Editing a nanobody against a Gemella DUF302 domain-containing protein

Target sequence: MEKYLINDEFVNVKSRIEEYLEKNNIHQFLNINQGEYAKNVDLELEDIQYVIFGNPKVGTLLMQDDLYLSFNLPLKLLLIKREDKTEVLYEKPTSWLKEDHSDRIKEILPKMDNLYLDIIKHLEA

Starting nanobody (VHH): EVQLVESGGGLVQPGGSLRLSCAASGVTGSIYMMGWFRQAPGKGREFVATHTRRNNLDRTNYADSVKGRFTISRDNAGNSVYLQMNSLRAEDTAVYYCLFDLDRDGDYFLGDTYWGQGTQVTVSS

Computed backbone of the complex, before any changes:
């Protein structure tokens, strides 16, 4: 699990990720706000948000080669509010690699790792 | 015609160091990613490290098994990539393959990937 502490407010980090995804034509499938769900049951929780994103064409090609990658896809970032900063977490797609995976999976998953690193670099700018 | 030439493999004692080199020639576009995979006897290819360059920003990514021991770097022209391997272990014994991807217009994941022929690294007493 990769974890980065971004020196920016939760709401700003969320917006900057959405902007990055839009600028790069990366589809945002869903947002899940755990803090909002906690409020709905009268419990307190820090703001925690999943940003779920990807490219349907790429994801489909990967899952054609290994259907069980459907457990790991689509890609996701977890945001956790930390006072005036934001933790950003993800699992490296190359951690999903298996010895018997196709060359296509082996070529694409490192590129997905790099997408996460590009997002983090953008947030740290 | 695109060619990749790896060099620098050899026999080394545990705890020793090696530096691998890979040069790309015949490239007609910008190279986005260069990197290294390895294949141990009887196993499939395993991700080792990548170096990406886009918009004058460089990024590195490492497999967990080599992080802190291996360093990937790339020349200023961007057509050669290097892997400095320190604190080598028996489990690092493998054929190391260089690869690269071109920076394709809008296609972050599905660009053409080119592979080298491999260079043998043997870590043995």
């Amino acid at each position: 699990m990769e974890k980065y502490l971004i020196n920016d407010e939760f709401v700003n980090v969320k917006s900057r990720i959405e902007e990055y995804l839009e600028k790069n034509n990366i589809h945002q499938f869903l947002n899940i706000n755990q803090g909002e769900y906690a409020k709905n049951v009268d419990l307190e929780l820090e703001d925690i948000q999943y940003v779920i994103f990807g490219n349907p064409k790429v994801g489909t090609l990967l899952m054609q080669d290994d259907l069980y990658l459907s457990f790991n896809l689509p890609l996701k970032l977890l945001l956790i509010k930390r006072e005036d900063k934001t933790e950003v977490l993800y699992e490296k797609p190359t951690s999903w690699l298996k010895e018997d995976h196709s060359d296509r999976i082996k070529e694409i998953l490192p590129k997905m790792d790099n997408l996460y690193l590009d997002i983090i670099k953008h947030l740290e700018a | 015609e695109v060619q990749l030439v790896e060099s620098g493999g050899g026999l080394v004692q545990p705890g020793g160091s090696l530096r691998l080199s890979c040069a790309a020639s015949g490239v007609t576009g910008s190279i986005y990613m260069m990197g290294w995979f390895r294949q141990a006897p009887g196993k499939g290819r395993e991700f080792v490290a990548t170096h990406t360059r886009r918009n004058n920003l460089d990024r590195t990514n490492y497999a967990d098994s080599v992080k802190g021991r291996f360093t990937i770097s790339r020349d200023n022209a961007g057509n050669s990539v290097y892997l400095q391997m320190n604190s080598l272990r028996a489990e690092d014994t493998a054929v190391y393959y260089c690869l690269f991807d071109l920076d394709r217009d809008g296609d972050y994941f599905l660009g053409d990937t080119y592979w080298g022929q491999g260079t043998q690294v043997t870590v043995s007493s």

The site is mostly helical, centered on target residues D103 to K121. The binder's CDR3 covers a nonpolar patch formed by target V58, M112 and L115, and pairs with target K111. CDR2 meets target N114, L117, D118 and K121, while the framework lies against target K92, K106 and P110. Numbering is sequential along each chain, with no antibody scheme applied.

Nothing here has been made or assayed; both the structures and the binding effects are computed. Each round edits the template, meaning the best design so far, and is judged against it.

Round 1. The predicted call for T52N is that binding goes up. In CDR2, threonine only rests against target N114, whereas asparagine keeps that contact and adds a hydrogen bond. Binder T50 loses its own bond to N114, and binder F109 gains contact with target N55. The amide-to-amide pairing may be a better fit than the bond it replaces. T52N joins the template.

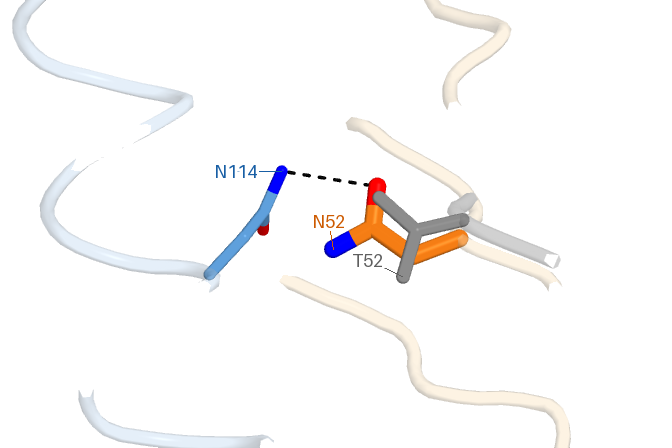
T52N beside target N114, with the old side chain gray, the new one orange and the target blue. These views use one predicted model apiece and draw its polar contacts as dashes; the text follows the consensus of the predictions, so the two can differ.

Round 2. D101I comes out unfavorable for predicted binding. This CDR3 aspartate lies against target K111 and forms a salt bridge with it. Isoleucine has no charge to offer the lysine, which probably matters, although the variant gives no reliable pose to inspect. The template keeps D101.

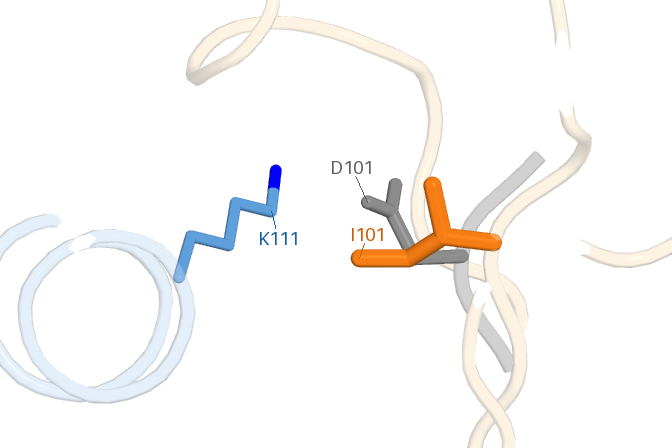
D101I with target K111.

Round 3. M33E is flagged for a large predicted loss of affinity. The CDR1 methionine packs against target K111, so an acid might seem a natural partner, but the variant cannot be placed with confidence. My inference is that this spot suits nonpolar contact with the lysine's hydrocarbon stem. M33 stays.

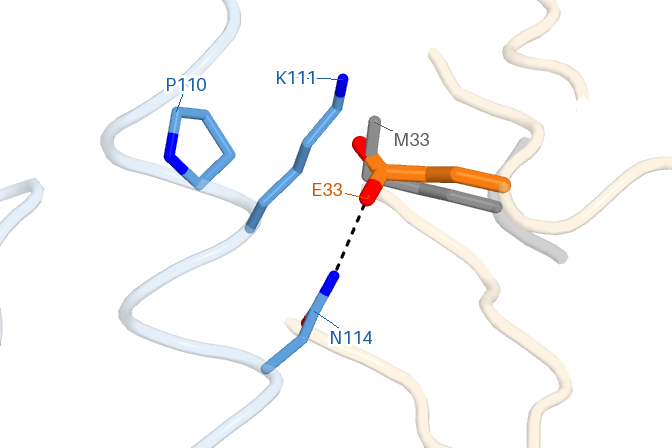
M33E with target P110, K111 and N114.

Round 4. Carrying F109D, the binder is expected to bind worse than the template. The CDR3 phenylalanine nestles among target N55, V58, K111, M112 and L115, and its backbone hydrogen-bonds to K111. Aspartate merely grazes K111. Binder Y108 also loses its bond to target D118, and binder K67 comes near the like-charged target K92. A small acid is presumably a poor filler for this greasy patch, and the edit is dropped.

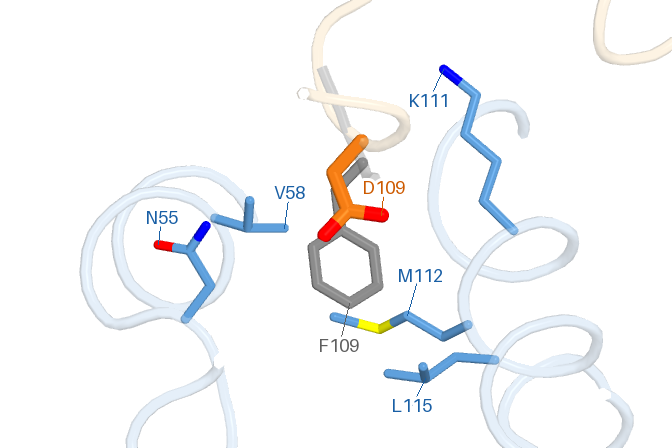
F109D with target N55, V58, K111, M112 and L115.

Round 5. Following D101L, the modelled complex shows severely impaired binding. Leucine, like isoleucine, cannot form the salt bridge to target K111, and again no trustworthy pose emerges. The contacts do not say why leucine fares worse than its isomer. The template is unchanged.

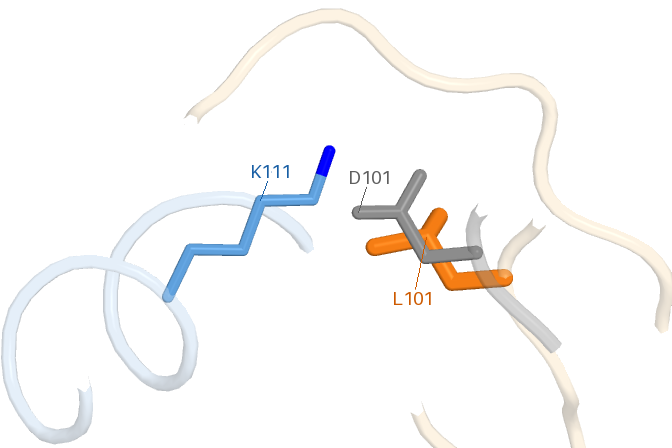
D101L with target K111.

Round 6. Next is D101E, which is predicted to reduce binding. Glutamate preserves the negative charge and adds one methylene, yet it also yields no dependable pose. Taking the three substitutions together, I infer that pairing with target K111 needs both the charge and the short reach of aspartate, which is retained.

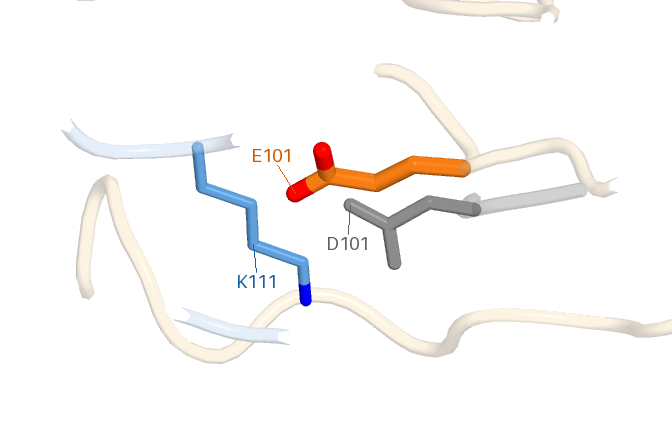
D101E with target K111.

Round 7. For R59N, the call is that predicted binding rises sharply. The CDR2 arginine lies across target L117, D118 and K121, with a salt bridge to D118. Asparagine still packs against L117 and K121, and hydrogen-bonds to D118 and the backbone of L117. Giving up a salt bridge can be worthwhile: a short neutral amide probably fits closer to the helix and avoids putting positive charge beside K121. The template now carries T52N+R59N.

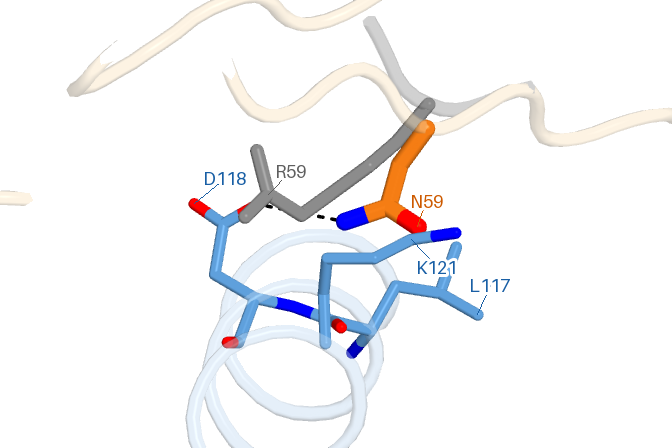
R59N with target L117, D118 and K121.

Round 8. L57K is judged strongly unfavorable for predicted binding. This CDR2 leucine leans on target K121, and with lysine in its place the pose becomes uncertain. Exchanging a nonpolar contact for two neighboring positive charges is a plausible cause. The leucine stays.

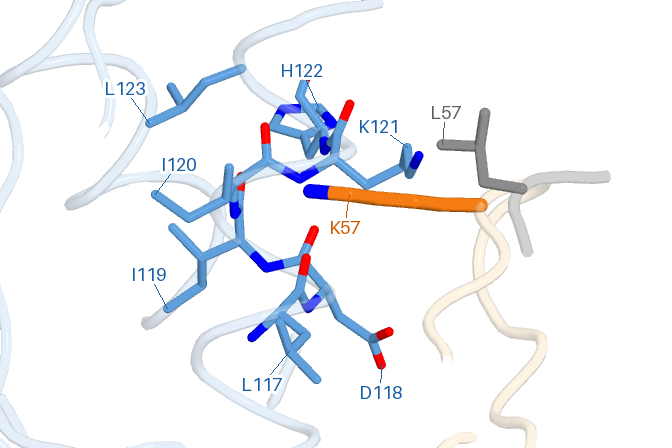
L57K laid onto the template's pose, with target residues L117 through L123.

Round 9. The flag on F109Q is a predicted loss of affinity. Glutamine keeps the backbone hydrogen bond to target K111 but none of the ring's packing, and binder Y108 again lets go of target D118. Since a neutral polar residue suffers as the acid does, the missing hydrophobic bulk is the likely common cause. F109 is kept.

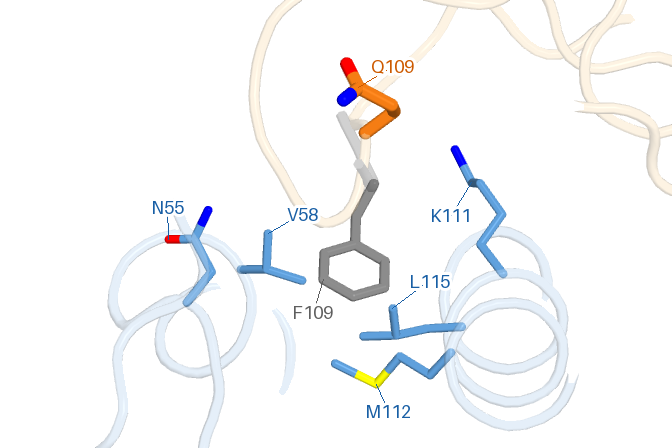
F109Q with target N55, V58, K111, M112 and L115.

Round 10. With R54A, the binder is computed to bind far worse than the template. That is surprising, because this CDR2 arginine only brushes target N24 and D118; alanine makes no lasting contact. Such a small change in contacts does not explain the size of the loss. The arginine might support the loop's shape, and it remains in the template.

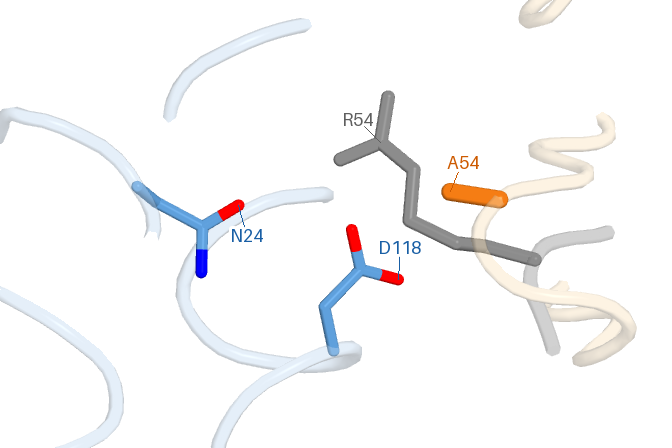
R54A with target N24 and D118.

Round 11. After Y32L, the complex shows essentially unchanged predicted binding. The CDR1 tyrosine touches and hydrogen-bonds to target D118, while leucine finds no stable partner. Around it, binder N52 switches its hydrogen bond from target N114 to D118, binder L57 reaches target H122, and the backbone of binder G44 bonds to target E99. These adjustments may offset the loss. The edit is not adopted.

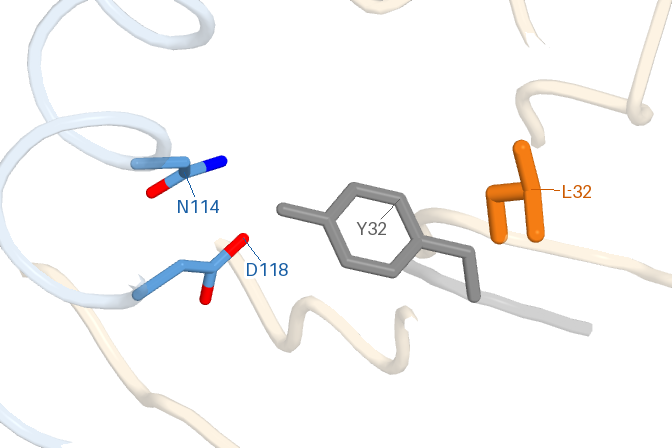
Y32L with target N114 and D118.

Round 12. D58E is predicted to enhance binding. The CDR2 aspartate is barely in reach of target K121, whereas the glutamate hydrogen-bonds to it through the binder's backbone. Binder N61 meanwhile stops packing against target D113. No new salt bridge appears, so the longer side chain may help indirectly, by changing how the loop sits. The template becomes T52N+R59N+D58E.

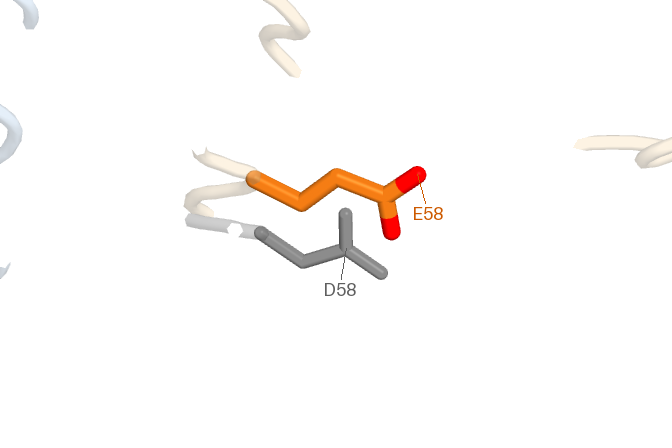
D58E, with no target residue close enough to be drawn.

Round 13. L57K returns on this template, and the call is that predicted binding drops steeply. The leucine now packs against target D118 as well as K121, but the lysine variant again has no convincing pose. Even with an acid nearby, nonpolar packing appears preferable to a positive charge beside K121. L57 is retained.

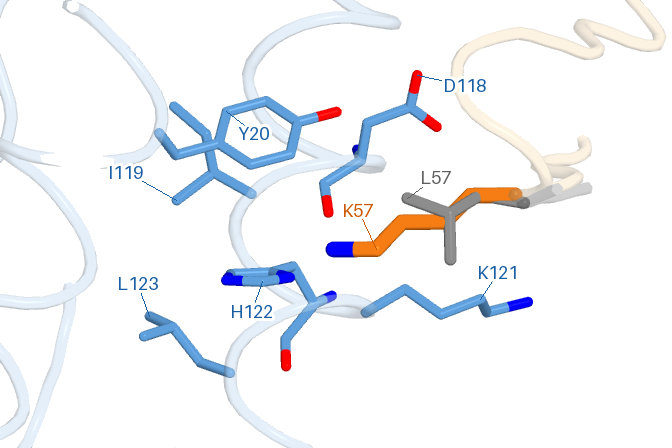
L57K laid onto the template's pose, with target Y20, D118, I119, K121, H122 and L123.

Round 14. M33E is also evaluated again, and the prediction is strongly unfavorable. Methionine here packs against target P110 and K111; glutamate leaves both and hydrogen-bonds to target N114. Binder N52, L57 and N59 gain contacts with target D118, Y20 and the L117 backbone, respectively. However, binder Y32 loses its packing on target K111, F37 its packing on target P110, and R45 its backbone bond to target K106. The new contacts apparently cannot repay the loosened grip around P110 and K111, so M33 stays.

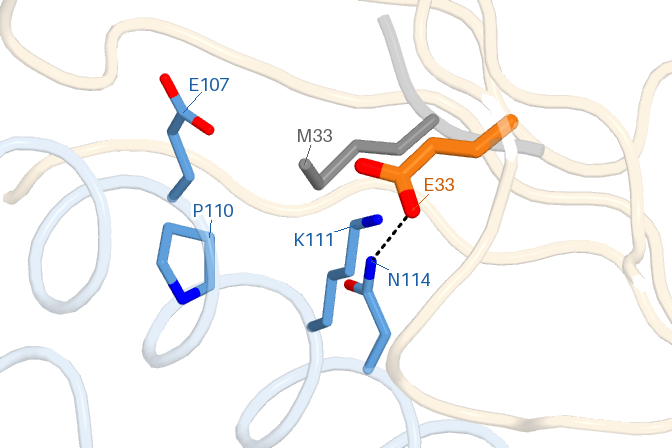
M33E with target E107, P110, K111 and N114.

Round 15. N59K draws a flag for a large predicted affinity loss. In this template the asparagine sits against target L117 and hydrogen-bonds to target D118 and K121. The lysine variant settles into no clear pose. As with the original arginine, a long positive side chain seems less suited than a compact amide that can both donate and accept hydrogen bonds. N59 is kept.

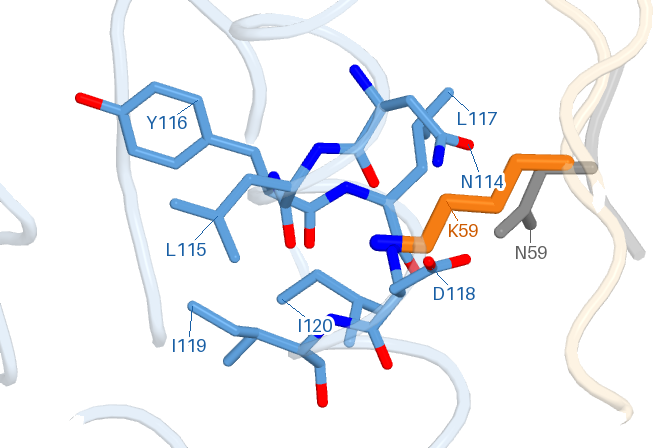
N59K laid onto the template's pose, with target residues N114 through I120.

Round 16. Carrying Y32R, the binder is predicted to bind about as well as the template. The tyrosine now rests against target K111 and N114 and hydrogen-bonds to N114. Arginine instead brings like charge near K111, and binder L110 loses contact with target K57. These changes look costly and do not account for the neutral outcome, but together with Y32L the result suggests a tolerant position. The template keeps Y32.

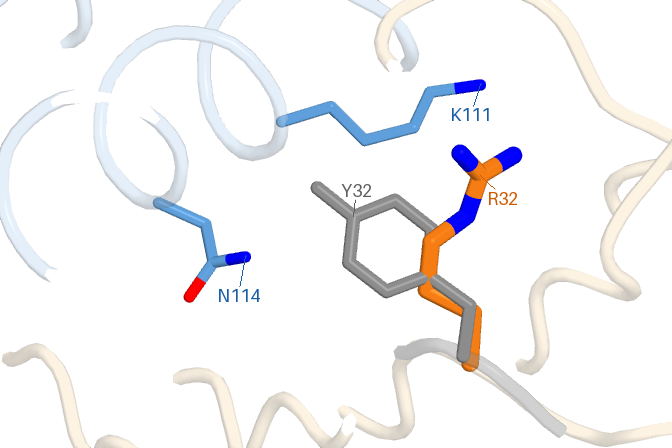
Y32R with target K111 and N114.

The best design is T52N+R59N+D58E, with all three edits in CDR2. It has a confidently modelled interface and is predicted to bind far better than the starting nanobody.

Final sequence: EVQLVESGGGLVQPGGSLRLSCAASGVTGSIYMMGWFRQAPGKGREFVATHNRRNNLENTNYADSVKGRFTISRDNAGNSVYLQMNSLRAEDTAVYYCLFDLDRDGDYFLGDTYWGQGTQVTVSS

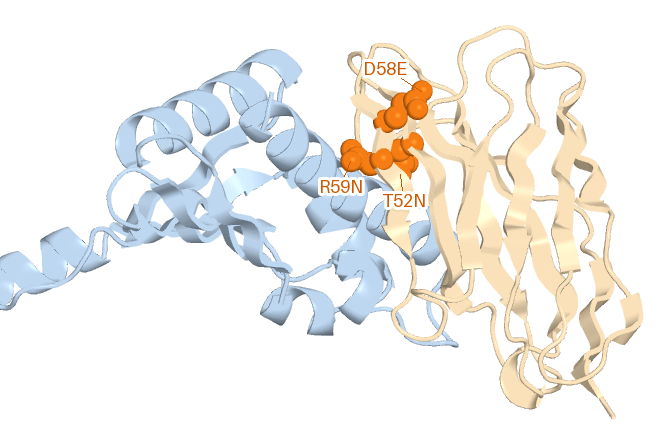
The whole final complex, with the target pale blue, the binder pale orange and the side chains that differ from the start as orange spheres.

For this target, the predictions favor hydrophobic packing bordered by short, well-placed polar groups. The binder's F109 supplies a large nonpolar side chain for target V58, L75, M112 and L115. Its M33 packs against target P110 and K111, while D101 offers that lysine a short acid. In CDR2, they favor asparagine at binder 52 for target N114, asparagine at 59 for target L117, D118 and K121, leucine at 57 and glutamate at 58. R54 is worth keeping despite its sparse contacts, whereas binder position 32 accepts varied chemistry. Binder Y108 and the framework also contribute many contacts, though they are never edited here.

The predictions argue against polar replacements for binder F109, glutamate at 33, nonpolar or longer side chains at 101, and long positive residues at 57 or 59, close to target K121. An opposite charge nearby on the target is not, by itself, a reason to add a charge to the binder.